# Antibody variants against aspartate 1-decarboxylase

The target, aspartate 1-decarboxylase: MRWVLRSKIHKATVTRTDLHYIGSITIDEDLLERVGLWPGEKVLIVSNTTGMRLETYVITGRRGSGEVCMNGASAHLIKAGEEIIIMGFELTDKPIAPRVVLVDRRNAVIEYLSDE

The starting antibody Fv, numbered sequentially along each chain: VH: QVQLVESGGGVVRPGRSLRLSCAASGFTFSKYNMNWVRQAPGKGLEWVAYIYALTGLSYYRDSVKGRFTISRDDSKNTLYLQMNSLRTEDTAVYYCARENSRGSDYDSPDYALLVWGLGTTVTVSS VL: DIVMTQSPLSLSVTPGEPASISCRSSQSLLLADGDSLLDWYLQKPGHSPQLLIYLASNRASGVPDRFSGSGSGTEYTLKISRVEAEDVGVYYCMQSFLMPFTFGQGTKLEIK

Modelled complex:
Amino acid sequence: MRWVLRSKIHKATVTRTDLHYIGSITIDEDLLERVGLWPGEKVLIVSNTTGMRLETYVITGRRGSGEVCMNGASAHLIKAGEEIIIMGFELTDKPIAPRVVLVDRRNAVIEYLSDE
Amino acid sequence: QVQLVESGGGVVRPGRSLRLSCAASGFTFSKYNMNWVRQAPGKGLEWVAYIYALTGLSYYRDSVKGRFTISRDDSKNTLYLQMNSLRTEDTAVYYCARENSRGSDYDSPDYALLVWGLGTTVTVSS
Amino acid sequence: DIVMTQSPLSLSVTPGEPASISCRSSQSLLLADGDSLLDWYLQKPGHSPQLLIYLASNRASGVPDRFSGSGSGTEYTLKISRVEAEDVGVYYCMQSFLMPFTFGQGTKLEIK
């Protein structure tokens, strides 16, 4: 079995940080649904702005808000205004087609991508 | 040539409903995100709601969430605002506004409100 | 919500003289690519608002070059190099960085 990309939100903008909240990433529920990420799921975050990489888990943001908030200790590493990639992986013994979206600077979906 | 014209405003009692319409012409309506912005008498501008062109996703300011519904009919080039359970604090001129960039054109995304309608007046009074 | 604070709230200007309006946001509006999601609008008496400046510094089409925008992060300025009678109205800044979008309180510009 292999870890394979299942979900990706490409070029999201971090809209807020909350250093004093529990370590997590808050993501607009519409984005989560479109790429198949579950609340509580582990994700890899990569900043295109700084090259920073970290893992955290997802909590649900308000649908349609475009919210992407770095919470807790991750707020030290990735700041509001940074451009990030959010990735979820699946352990599988078969190839899968990942669900990938490109978002604008407001974190609205503008394109569905095939990431092969 | 690019034009937005609002209609459907009026005088109503608290608790009643109104439906605002915004007729668009001179551009490809289905490609643009649309907004409602309001202005109470003698007050500043207040953003109310938006609807995305591509996804149809909508978002509302908290004070109207659950009472107002933004919608669009691309076949009629028309934006709507259904306003239920109206309150006196909803009294305002309501503008529809189109973003500067096409909603599907990520090459030059900006969210500035370039095209504004003339506004329609909603008065909610006892 | 991001609070947008304008100053002054009103100003009275002799025609031909410069004017300056500031806008402060409660958090940074700056994106990593250097753009700031801050716009300026003018509402002339009896009219709908009109866009003057987008992304902090870009003039909208048809806006005279006497209008200029500057700033980054949390502080932004609209300048009018030589005020004309047609510039009378209320000026608003707006942020589109985080929903809900929010406007400043407005700055009323009058001619002395």

All structures and effects on binding are a prediction model's presumably reasonable guesses, and none has been measured.

## Around target G81, R105 and R106

What does light-chain A32S/F97V do to the starting design, our first template?

Predicted affinity falls sharply. In the template, light-chain A32 rests against target T49 and shares a backbone hydrogen bond with target G81, while light-chain F97 touches target T15 and G81. The variant cannot be placed reliably. An added hydroxyl may disturb the close backbone pairing, or the smaller valine may cost packing.

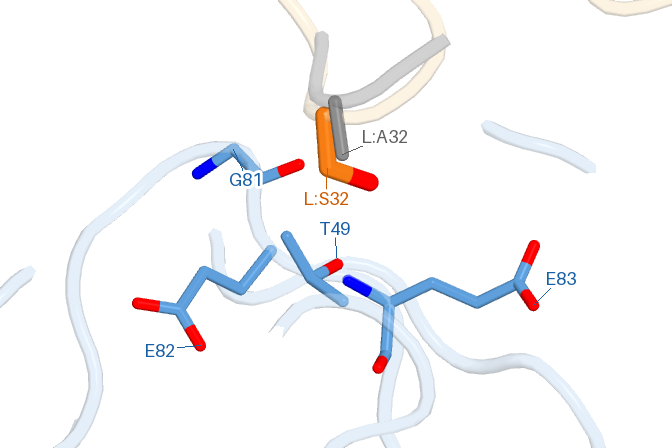
Light-chain A32S near target T49, G81 and E82, with the old side chain gray, the new one orange and target residues blue. Only one of the repeated predictions is pictured each time, with dashes for its possible hydrogen bonds; the description keeps to bonds found in a majority of the models.

How does heavy-chain L54R/E99Y fare?

It ranks far lower. Heavy-chain L54 in CDR-H2 lies against target I110, and heavy-chain E99 in CDR-H3 forms a salt bridge with target R106. No dependable complex emerges after the edits. Adding a positive charge while removing a negative one plausibly suits this arginine-rich site poorly.

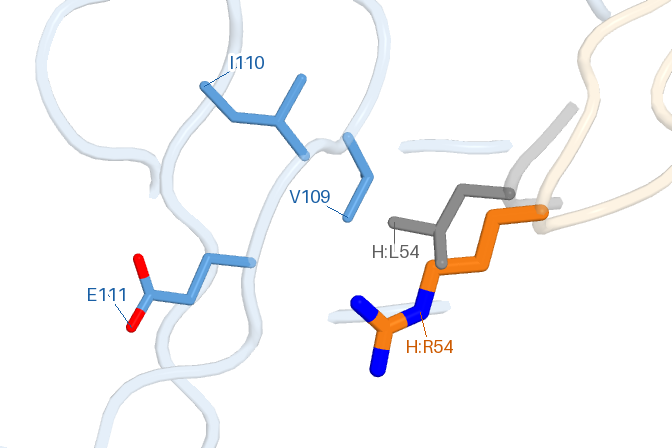
Heavy-chain L54R, overlaid on the template's pose beside target V109, I110 and E111.

What follows from heavy-chain E99D with light-chain L55W?

The pair is predicted to be strongly deleterious. Aspartate keeps the charge that pairs with target R106 but has less reach, and tryptophan adds bulk in CDR-L2 where leucine only grazes target R105. Either could upset the fit, but the variant's placement is too uncertain to tell.

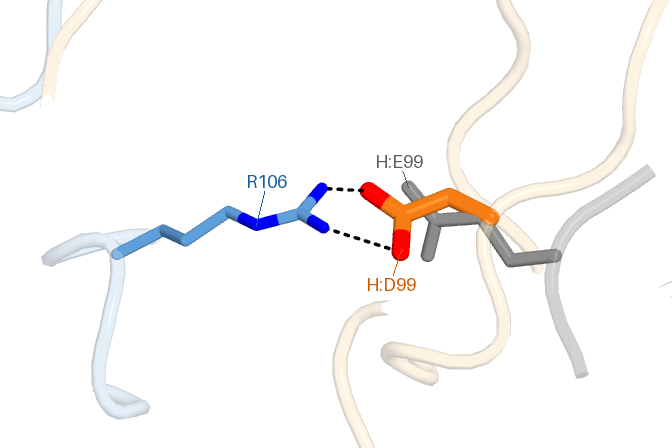
Heavy-chain E99D with target R106.

Where does heavy-chain Y59F with light-chain D33G rank?

Far lower than the template. Heavy-chain Y59 lies along target R62, G64 and S65, and light-chain D33 makes a salt bridge with target R105. Phenylalanine keeps the ring without its hydroxyl, whereas glycine removes the acid altogether. The missing charge is a reasonable suspect, though there is no trustworthy pose to check.

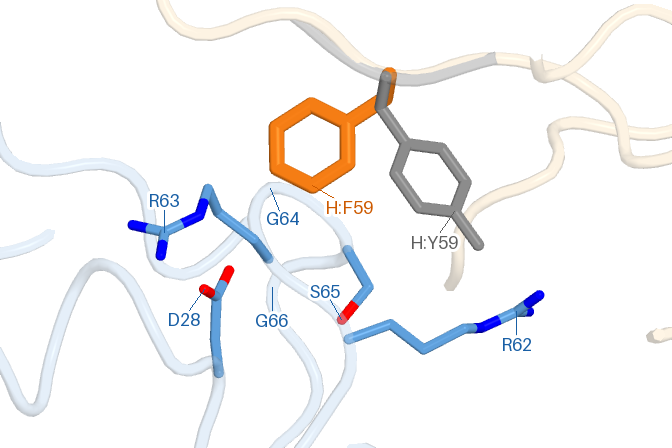
Heavy-chain Y59F, overlaid on the template's pose near target D28 and R62 to G66.

## The target's S65 loop and R34 helix

What happens with heavy-chain G103Y and light-chain M99R?

Computed binding goes up greatly, and this variant becomes the template. Heavy-chain Y103 settles against target I110 and E111, where glycine hardly made contact. Light-chain R99 in CDR-L3 still touches target S65, and its backbone now hydrogen-bonds to target R62 and S65.

The antibody also shifts. Heavy-chain Y59 gains a hydrogen bond to target D30, while heavy-chain D62 and E99 lose their salt bridges to target R62 and R106. The added packing and backbone bonds may outweigh those losses, but neither edit can be credited alone.

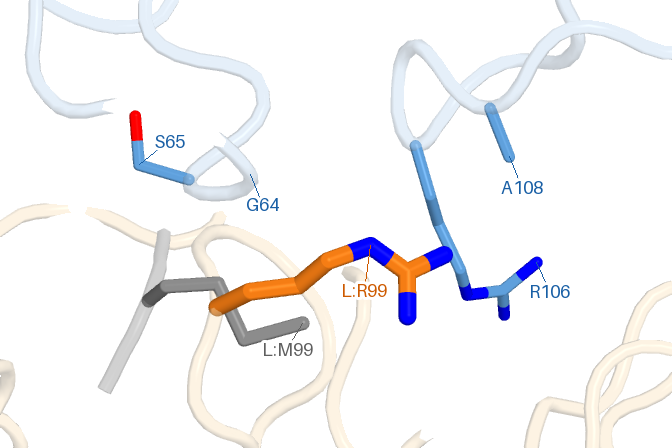
Light-chain M99R among target G64, S65, R106 and A108.

How does this template respond to heavy-chain L57D/R102D?

Predicted affinity rises, and both edits are carried forward. Heavy-chain L57 in CDR-H2 leaned on target D30; the aspartate forms a salt bridge with R34 on a target helix, apparently worth having the like charge of D30 nearby. Heavy-chain position 102 makes no lasting contact before or after, so any contribution may come from longer-range attraction to the target's arginines.

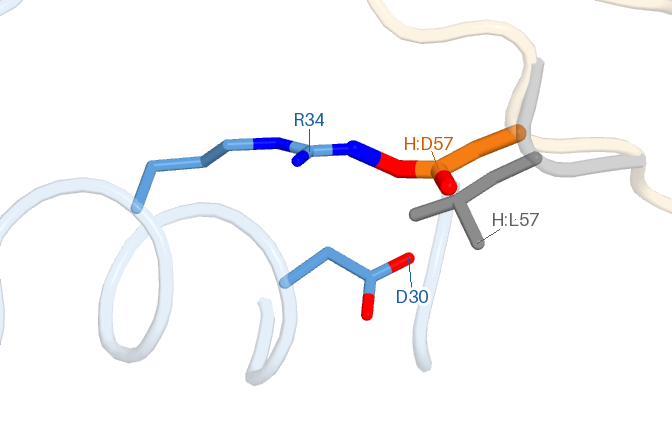
Heavy-chain L57D with target D30 and R34.

What is the effect of heavy-chain D57Q/S101T?

It is predicted to be about neutral, so the template stays. Glutamine trades the salt bridge with target R34 for simple packing, but also removes the repulsion from target D30, and the two effects may cancel. Heavy-chain position 101 only brushes the target as either serine or threonine.

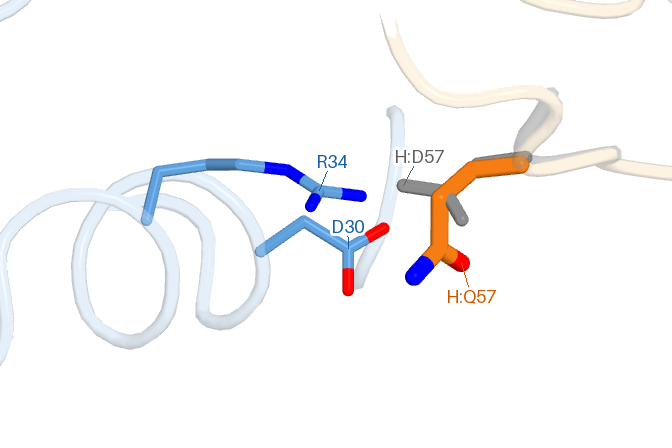
Heavy-chain D57Q beside target D30 and R34.

## The target loops at R106 and G64

What comes of heavy-chain Y111R with light-chain L37F?

Computed binding goes down steeply. Both positions face target R106, which heavy-chain Y111 skims and light-chain L37 presses against. The variant finds no convincing pose. A new arginine could repel the target's own, and a phenyl ring could crowd it.

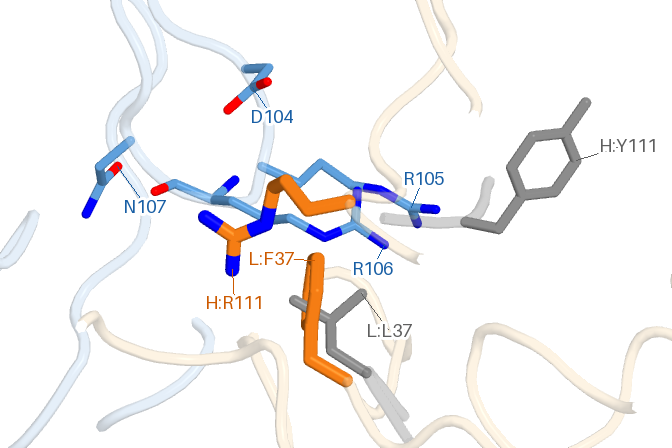
Heavy-chain Y111R and light-chain L37F, overlaid on the template's pose by target D104 to N107.

How does heavy-chain Y59K with light-chain P100Q compare?

It ranks much lower. Heavy-chain Y59 hydrogen-bonds to target D30 and covers target R63 and G64, whereas lysine keeps only the G64 contact. Light-chain Q100 loses proline's faint touch on target R62. The antibody moves, and despite new bonds from heavy-chain Y52, it gives up hydrogen bonds to target G64, R106 and T15. Losing either the flat ring or proline's rigidity could be responsible.

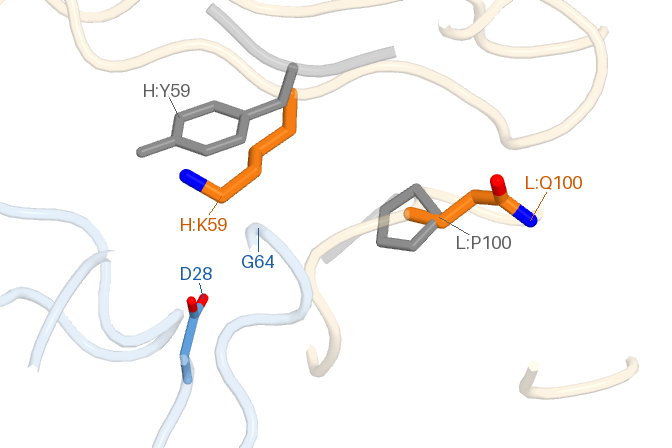
Heavy-chain Y59K and light-chain P100Q near target D28 and G64, with the template overlaid on the variant's pose.

And heavy-chain Y59R with light-chain D33Q?

Predicted affinity drops a long way. Heavy-chain R59 gains a salt bridge with target D30 but brings its positive charge close to target R63. Light-chain Q33 loses the salt bridge to target R105 and merely grazes target G81, and light-chain D35 stops packing against that arginine. The new ion pair seems too little to repay the repulsion and the reduced hold on target R105.

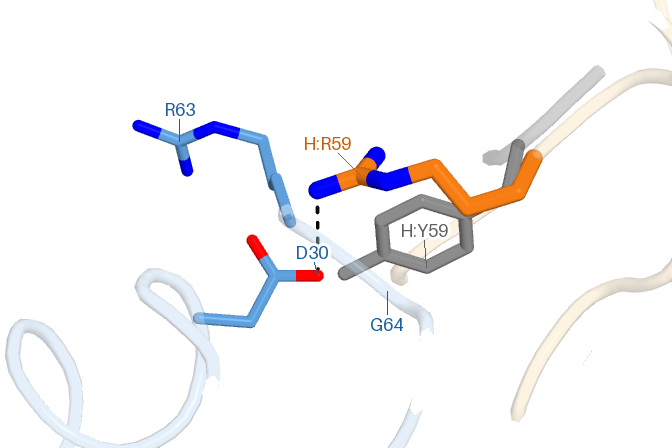
Heavy-chain Y59R with target D30, R63 and G64.

What do heavy-chain T55W and light-chain R99L do together?

They are predicted to be highly deleterious. Heavy-chain T55 touches target R34; tryptophan instead reaches target E111 and Y112 and bonds to the backbone of target I110. Light-chain L99 retains the contacts with target S65 but leaves target G64, which also loses a hydrogen bond from heavy-chain Y50. Heavy-chain L54 sheds some packing too. These losses may outweigh the gains, which include a restored salt bridge from heavy-chain E99 to target R106.

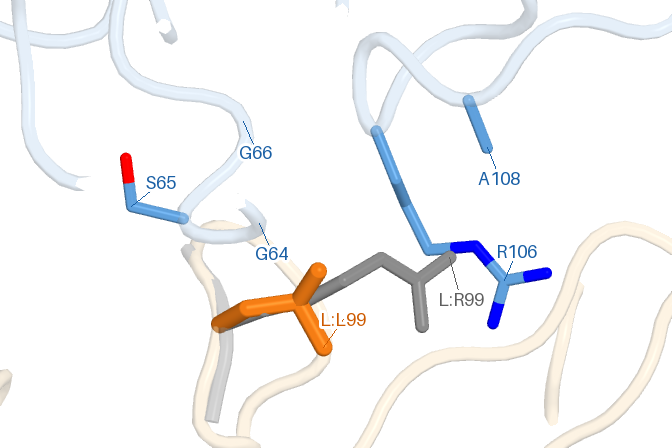
Light-chain R99L near target G64, S65, R106 and A108.

What about heavy-chain Y103W with light-chain R99H?

This variant ranks far below the template. Heavy-chain Y103 by now only just reaches target I110, and tryptophan holds no steady contact. Light-chain H99 keeps the backbone bond with target S65 and adds hydrogen bonds along that loop, while heavy-chain Y50 again loses its bond to target G64. The contacts do not readily explain so large a fall.

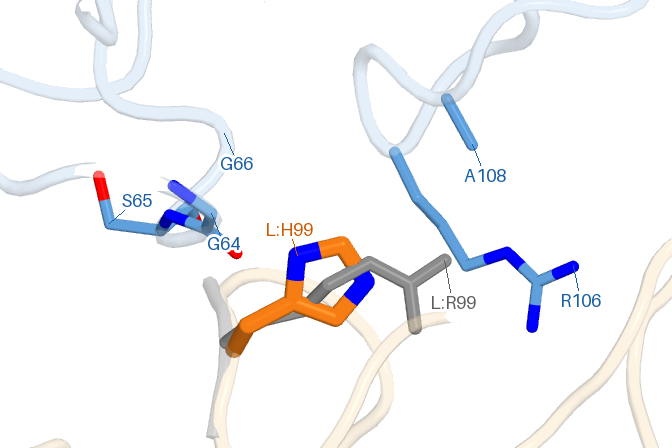
Light-chain R99H near target G64, S65, R106 and A108.

## The CDR-H2 face and the light-chain loops

Which way does heavy-chain D57W with light-chain D33M move computed binding?

Down, and by a wide margin. Hydrophobic side chains replace the acids that pair with target R34 and R105, respectively, and the model no longer settles on a complex. Since glutamine is tolerated at heavy-chain 57, tryptophan's bulk or the loss of light-chain D33 is a likelier cause than the missing bridge to target R34.

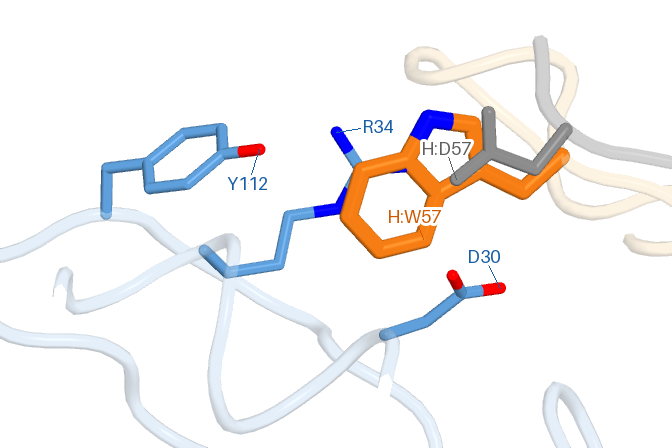
Heavy-chain D57W, overlaid on the template's pose near target D30, R34 and Y112.

How does heavy-chain L54D with light-chain F97V turn out?

It is predicted to be beneficial and becomes the template. Heavy-chain L54 lies across target V109 to Y112, yet aspartate makes no persistent contact. Light-chain V97 keeps target T15 and lets go of target T13. Meanwhile, light-chain R99 gains a hydrogen bond to the backbone of target R106.

Reduced packing does not explain the gain, though the new bond or the extra negative charge might. F97V also appears in the first trial, so suspicion there leans toward light-chain A32S, although the templates differ.

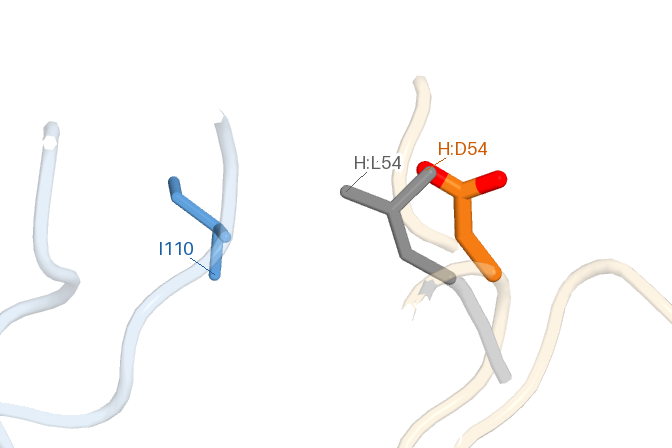
Heavy-chain L54D beside target I110, with the earlier design overlaid on the variant's pose.

What results from heavy-chain N33T with light-chain D35Y?

Predicted affinity falls heavily. Light-chain D35 in CDR-L1 both touches target R105 and forms a salt bridge with it, and tyrosine does neither. New salt bridges from heavy-chain D62 and D107 to target R62 and K11 do not appear to compensate. Heavy-chain position 33 has no stable contact in either form, making the lost acid the more probable cause.

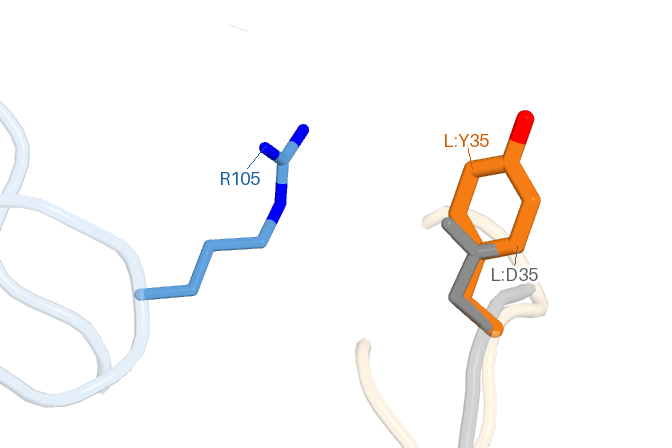
Light-chain D35Y with target R105.

How does the template take heavy-chain Y50Q with light-chain R99Q?

The edits are predicted to be severely deleterious. Heavy-chain Y50 only brushes target A108, but light-chain R99 links two target loops, bonding to R62 and S65 through its backbone and to the backbone of R106 through its side chain. The variant has no reliable pose. Glutamine may be too short for that span, and the tyrosine may help support the antibody's own loops.

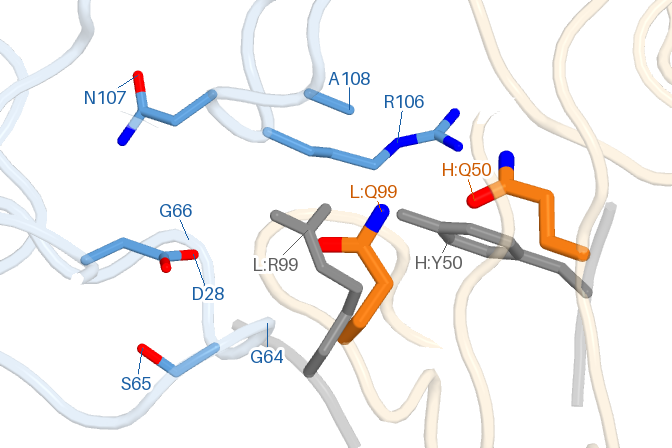
Light-chain R99Q and heavy-chain Y50Q near target D28, G64 to G66 and R106 to A108.

## The whole interface

The best design carries heavy-chain L54D/L57D/R102D/G103Y and light-chain F97V/M99R. It ranks far higher than the start, and its interface is predicted with confidence.

Its sequence: VH: QVQLVESGGGVVRPGRSLRLSCAASGFTFSKYNMNWVRQAPGKGLEWVAYIYADTGDSYYRDSVKGRFTISRDDSKNTLYLQMNSLRTEDTAVYYCARENSDYSDYDSPDYALLVWGLGTTVTVSS VL: DIVMTQSPLSLSVTPGEPASISCRSSQSLLLADGDSLLDWYLQKPGHSPQLLIYLASNRASGVPDRFSGSGSGTEYTLKISRVEAEDVGVYYCMQSVLRPFTFGQGTKLEIK

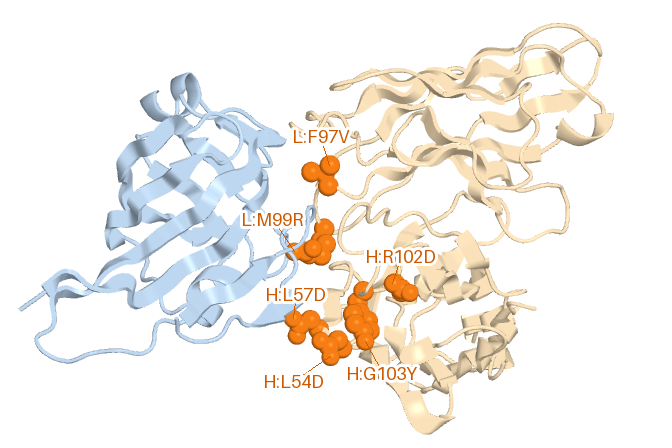
The final complex, with the target pale blue, the antibody pale orange and side chains that differ from the start as orange spheres.

The predictions favor a binder that meets this target's arginines with acids. Light-chain D33 and D35 both pair with target R105, and every variant that replaces either ranks far lower. Heavy-chain D57 pairs with target R34, though glutamine appears to serve about as well, and light-chain D1 pairs with target R62.

Along the target loop from R62 to S65, the predictions favor tyrosine at heavy-chain 59 and arginine at light-chain 99. They also favor keeping a small alanine at light-chain 32 against target G81 and leucine at light-chain 37 against target R106, while valine suffices at light-chain 97 beside target T15.

Because the edits come in pairs, each preference is an inference. Together they argue against removing the acids around target R105, adding positive charge at heavy-chain 54, 59 or 111, and placing tryptophan at heavy-chain 55 or 57 near target R34.